Substitutions in a nanobody against a Rokubacteria helix-turn-helix protein

The surface covered by the nanobody comprised a helical face, the glycine-containing turn beside it, and a proline-rich loop toward the end of the chain. It belonged to a DNA binding HTH domain-containing protein from unclassified Candidatus Rokubacteria. All structures were computed rather than measured, and each verdict on binding came from a prediction.

Target sequence: MTASWHDAVAGFKRRLLTEALVGAGGNRTHAAEALGLQRTHLLRLIRELGVVVPRGPRPAPARKRRSAA

Starting nanobody: QVQLQESGGGLEQAGDSLRLSCAASGLTVSEYSFGWFRQAPGKEREFVAYISKDGDRIYYTNSVKGRFTISRDNAKNTVYLQMNSLKPEDTAVYYCARYVIRRTSSSPTYYMYWGQGTQVTVSS

Structure prediction before any mutation:
Amino acid sequence: MTASWHDAVAGFKRRLLTEALVGAGGNRTHAAEALGLQRTHLLRLIRELGVVVPRGPRPAPARKRRSAA
Amino acid sequence: QVQLQESGGGLEQAGDSLRLSCAASGLTVSEYSFGWFRQAPGKEREFVAYISKDGDRIYYTNSVKGRFTISRDNAKNTVYLQMNSLKPEDTAVYYCARYVIRRTSSSPTYYMYWGQGTQVTVSS
């Protein structure tokens, strides 16, 4: 676990924000709705906590096989 | 091969209920987070609902809160969207999505793998 209360709380907030942003496909308005926050509050938290999530997903990579077919 | 197959769409009247299914093959549903998105004609695909891998986080967009429920049945390897109190504005093609998140030290990336979609049409 982290060495301080502040680090642990910040880490949890970053994980929560990241999951909501990914879940909403990068849409900040929908991520804010998911978390019950106003959009402007979400944007402030993203900056303060250093969360970096793209506004859209990356193109899916080609699927790799576990074994030769 | 890995794929997601949505089903259960149809023509409904306002106030009706409908359950969408997203059956997965070539993967184990309990290993991933899933979401539902929808796309109305002329509009961008928009977020509807999300369920985490462990089921402990569930999110909705505001327009569906209290009406729609996302769920997962790991034994059936299927994700569901229960849609109650349907409205004409719910008319859209609904897509199931599987998330894959790759973390780096500073910049997580994510990918979304989509099903083919199922049409839901709600008339007044």

Residues are numbered sequentially along each chain, not by an antibody scheme. At the start, the binder's CDR2 and neighbouring framework lay against the target's helices, around E19 and E33, while CDR3 reached from the target's V22 to its loop around P57. Each mutant carried a single substitution and was compared with the incumbent, the best design up to that point.

The first mutant changed G to Y at position 26, in CDR1, and computed binding stayed about level. The glycine had made no lasting contact, and the tyrosine only grazed R66 and S67 in the target's tail. A large side chain apparently found little to hold there, and the starting design remained the incumbent.

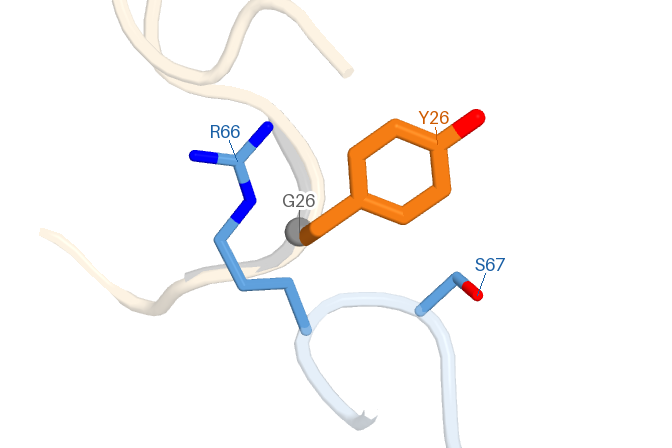
G to Y at position 26 near target R66 and S67, with the old side chain gray, the new one orange and the target's residues blue. These views use one predicted model apiece and draw its polar contacts as dashes; the discussion ignores those that don't recur across predictions.

With Y to L at position 110, in CDR3, the modelled interface deteriorated sharply. The tyrosine had lain against the target's V22, G25, V53, G56 and P57 and hydrogen-bonded to the backbone of G25 and G26. Leucine kept only P57 and a backbone hydrogen bond with R58, while adding another with R55. Elsewhere the binder gained some loop contacts, but its R57 lost a salt bridge to target E19. Leucine seemed too small to span the site, and it was dropped.

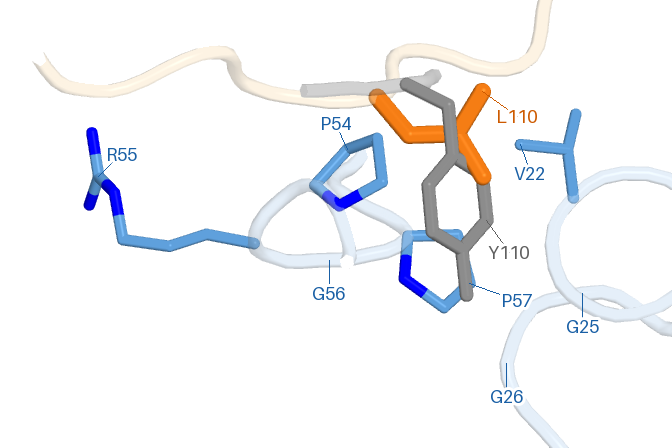
Y to L at position 110, with target V22, G25, R55 and P57.

Changing Y to N at position 50, in CDR2, made the modelled interaction much weaker. The tyrosine had rested on the target's E19 and G23 and formed a hydrogen bond with E19. The mutant could not be placed reliably, so its contacts were unknown. Asparagine can form hydrogen bonds too, but it probably lacked the necessary reach and flat surface.

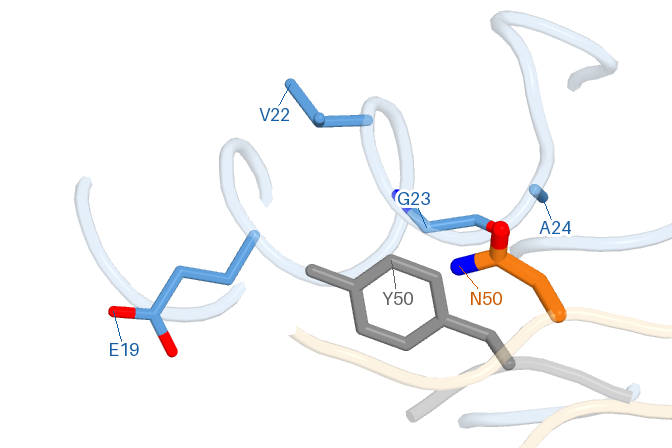
Y to N at position 50, with target E19, V22, G23 and A24.

The mutant with Y to E at position 110 ranked far lower. No dependable binding arrangement emerged for it. Glutamate would have put a negative charge where the ring had met valines, glycines and a proline, which offer little to compensate for burying one.

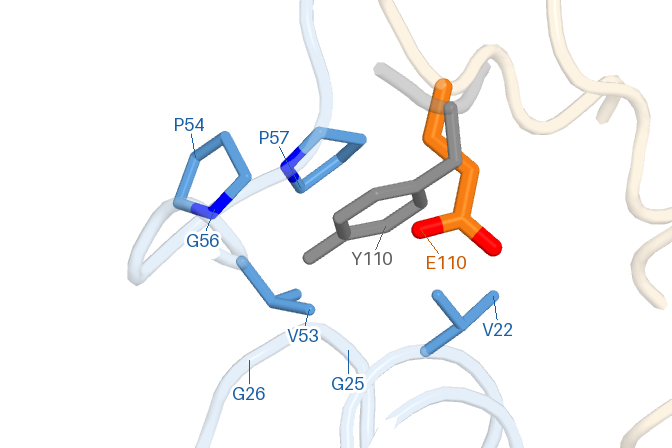
Y to E at position 110, laid onto the earlier design's pose, with target V22, G25, V53 and P57.

Y to Q at position 110 sent computed binding steeply down, and the mutant's position on the target was uncertain. Glutamine is neutral, so charge alone could not account for the losses at this position. An amide able to form hydrogen bonds was apparently no replacement for the ring.

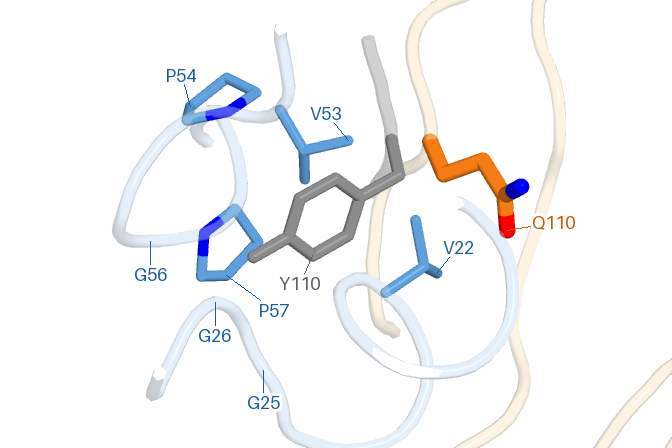
Y to Q at position 110, superposed on the earlier design's pose, with target G25, G26, V53 and P57.

After P to V at position 108, in CDR3, the modelled interface improved. Valine kept the proline's contact with target T18 and added a backbone-to-backbone hydrogen bond with target V52. The binder's S107 also came to rest on V52, although its F37 lost touch with target G25. Proline has no backbone NH and restricts the chain's shape, so replacing it plausibly let CDR3 pair with the target's loop. This mutant became the incumbent, and V108 was carried forward.

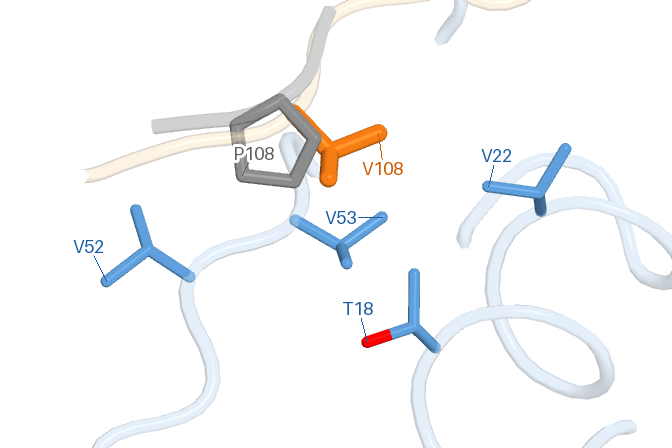
P to V at position 108, with target T18, V22, V52 and V53.

On that background, Y to K at position 110 ranked far lower. The incumbent's tyrosine had held its earlier contacts and also touched target P54, whereas the lysine mutant had no trustworthy placement. A flexible, positively charged chain seemed no better suited to this largely nonpolar site than a negative one.

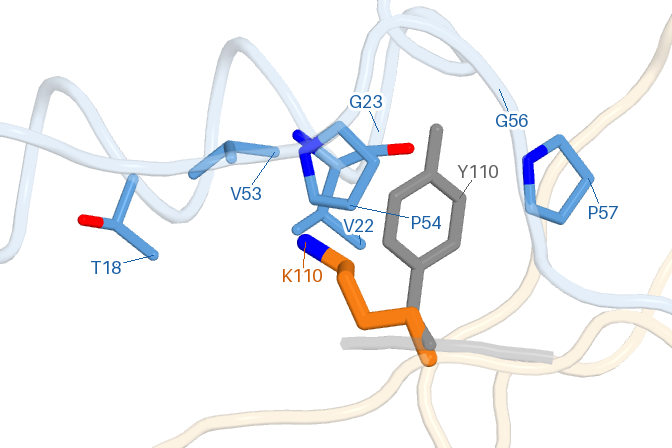
Y to K at position 110, laid onto the earlier design's pose, with target V22, V53, P54 and P57.

When Y was changed to Q at position 50, computed binding fell a long way. The prediction did not settle on an arrangement to compare with the tyrosine's hold on target E19 and G23. Glutamine is longer than asparagine, yet the extra length brought no rescue, suggesting that the ring mattered as well as a polar tip.

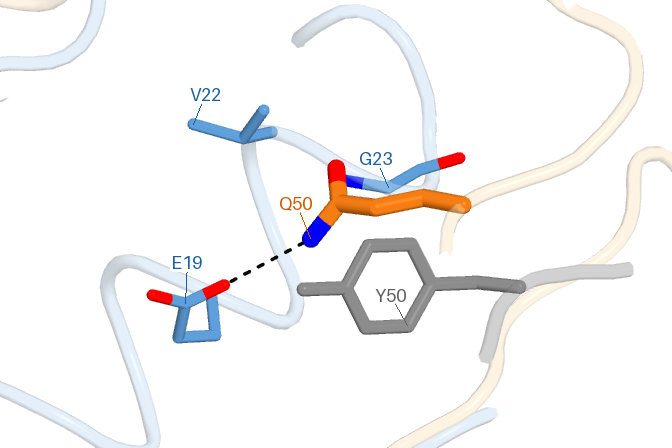
Y to Q at position 50, with target E19, V22 and G23.

M to L at position 112, in CDR3, left the modelled interaction essentially unchanged. Both side chains lay against target P57, as might be expected of nonpolar residues of similar size. The binder's F37 and R57 picked up contacts with target G25 and L16, respectively, without evident benefit. The incumbent kept its methionine.

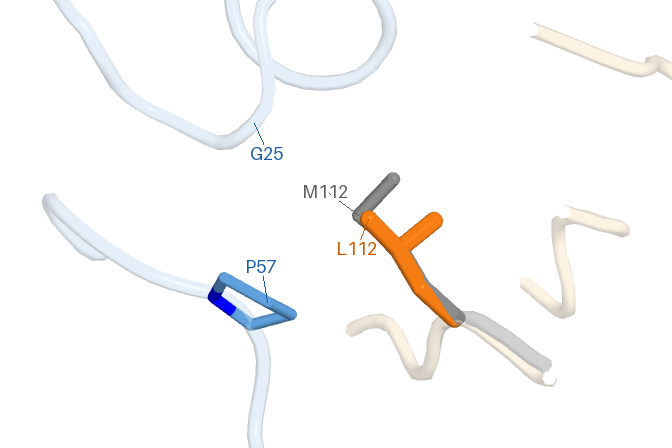
M to L at position 112, with target G25 and P57.

The substitution of Y to N at position 99, in CDR3, made the modelled interface much worse. The tyrosine had covered the target's V22 and G23 and hydrogen-bonded to the backbone of G23. Where the mutant would sit was unclear. Glycine leaves a helix surface open for a ring to approach closely, and short, polar asparagine probably could not cover that patch.

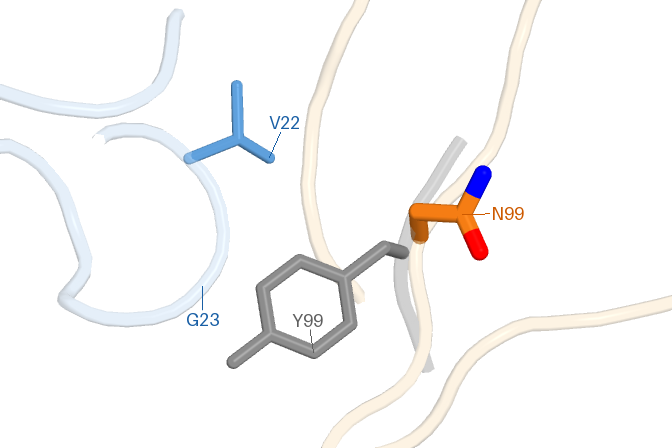
Y to N at position 99, superposed on the earlier design's pose, with target V22 and G23.

With Y to E at position 111, in CDR3, the design ranked about the same. The tyrosine had run along the target's R58, P59, A60 and P61, while glutamate only brushed P57, R58 and P61 and formed no salt bridge with the arginine. The ring's contacts therefore looked dispensable, however extensive they appeared. The incumbent stayed.

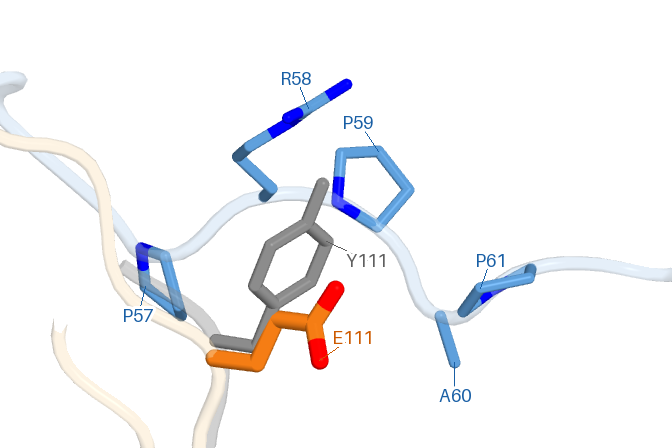
Y to E at position 111, with target P57, R58, P59, A60 and P61.

For Y to V at position 111, computed binding held steady. Of the tyrosine's target partners, valine retained only A60. Since both a charged and a small nonpolar side chain were tolerated, this position probably contributed little through its side chain. Valine offered no advantage and was not kept.

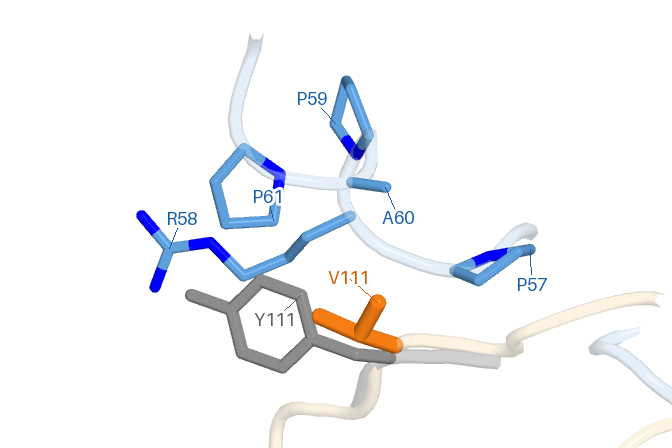
Y to V at position 111, with the target loop from P57 to P61.

Y to N at position 50, now made in the V108 incumbent, ranked far lower. As before, the tyrosine's contacts with target E19 and G23 gave way to an unreliable placement. The gain in CDR3 evidently could not make up for this change in CDR2.

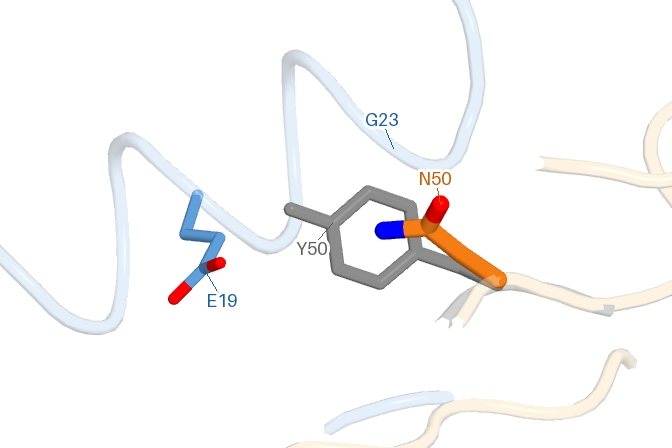
Y to N at position 50, laid onto the earlier design's pose, with target E19 and G23.

Changing S to F at position 107, in CDR3, made no clear difference to the modelled interface. Phenylalanine leaned on target V52 just as serine had, and the binder's R57 gained a contact with target L16. The larger side chain found no new partner, which may explain why the added nonpolar surface brought nothing. Serine was retained.

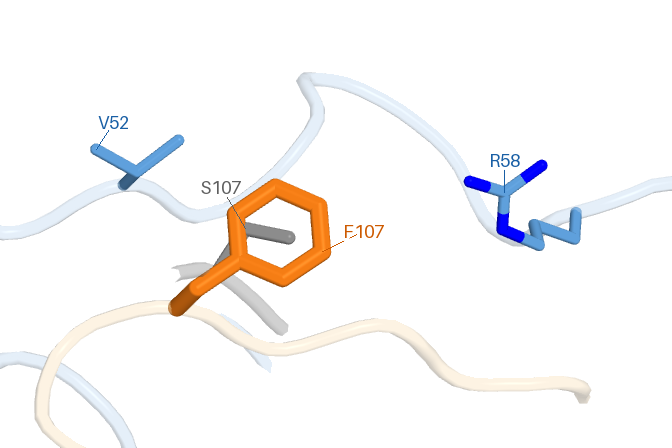
S to F at position 107, with target V52 and R58.

Following Y to Q at position 99, the modelled interaction became far weaker. The mutant could not be positioned with any certainty. Neither the shorter nor the longer amide had replaced the tyrosine over target V22 and G23, which pointed to a need for its broad ring, its precisely placed hydroxyl, or both.

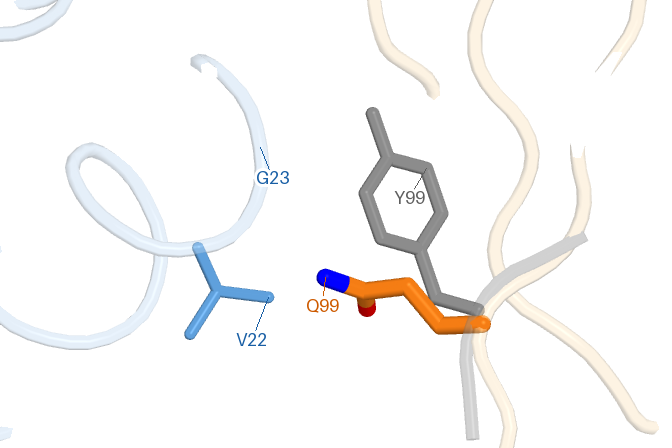
Y to Q at position 99, superposed on the earlier design's pose, with target V22 and G23.

The mutant with Y to G at position 59, in CDR2, showed a large drop in computed binding. The tyrosine had bridged the target's helices, touching E19 and A20 on one side and A34 and L35 on the other. The mutant yielded no reliable arrangement. Glycine removes the whole side chain and loosens the backbone, so either effect could have been responsible.

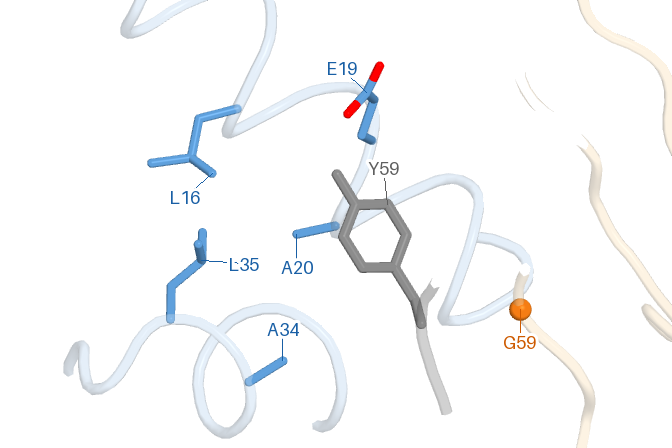
Y to G at position 59, with target L16, E19, A20, A34 and L35.

With Y to F at position 110, computed binding went up. Phenylalanine preserved the ring's contacts with target V22, G25, V53, P54, G56 and P57, along with the backbone hydrogen bond to R58, but lost the hydrogen bonds to G25 and G26. The binder's R57 gained target L16, as it had in mutants that brought no benefit. The contacts did not fully explain the improvement, though the hydroxyl may have cost more to bury than its bonds repaid. This mutant became the incumbent, carrying V108 and F110.

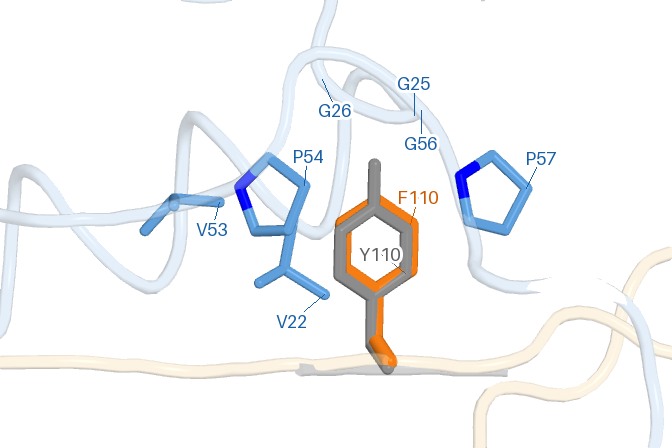
Y to F at position 110, with target V22, G25, G26, V53, P54 and P57.

F to L at position 110 caused the modelled interface to deteriorate badly. Leucine still touched target V22, G25 and P57 and kept the backbone bond with R58, but it lost V53, P54 and G56. The binder's S107 and V108 also parted from target V52, and V108 from T18, while its Y113 gained target P61. Nonpolar character alone seemed insufficient, and the ring may have helped hold the neighbouring stretch of CDR3 against the target. Phenylalanine stayed.

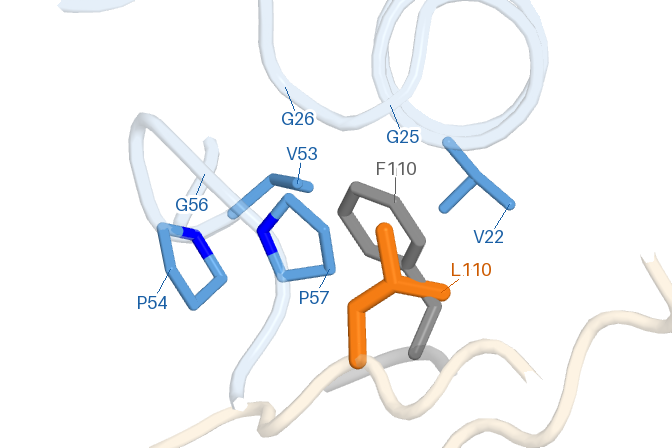
F to L at position 110, with target V22, G25, V53, P54, G56 and P57.

The best design overall combined P to V at position 108 with Y to F at position 110. It ranked higher than the start, and its predicted interface was moderately confident.

Final nanobody: QVQLQESGGGLEQAGDSLRLSCAASGLTVSEYSFGWFRQAPGKEREFVAYISKDGDRIYYTNSVKGRFTISRDNAKNTVYLQMNSLKPEDTAVYYCARYVIRRTSSSVTFYMYWGQGTQVTVSS

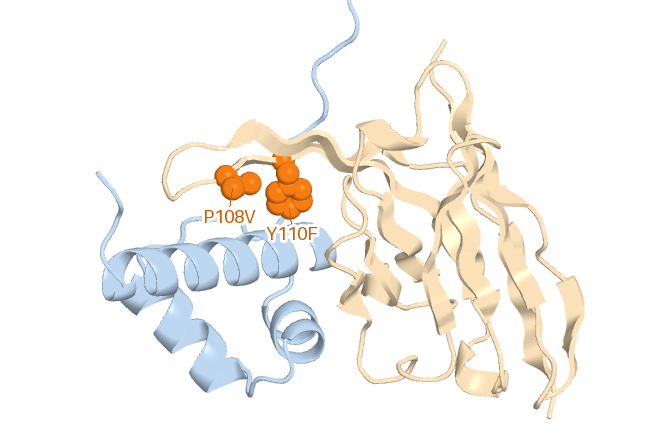
The whole final complex, with the target pale blue, the binder pale orange and the side chains that differ from the start as orange spheres.

For this target, the predictions favored aromatic side chains over the helical face and between it and the proline-rich loop. Binder position 110 needed a ring among the target's V22, G25, V53, P54, G56 and P57, with phenylalanine preferred to tyrosine. Tyrosine was the best residue tried at position 50, against target E19 and G23, at position 99, over V22 and G23, and at position 59, across the helices. Other aromatics were not tried at those positions. At position 108, valine was favored over proline, probably because it allowed backbone pairing with target V52.

The substitutions tried at binder positions 26, 107, 111 and 112 made little predicted difference, and the framework contacts with target A24, H30 and E33 went untested. The predictions argued against leucine, glutamine or a charged residue at position 110, amides at positions 50 and 99, and glycine at position 59.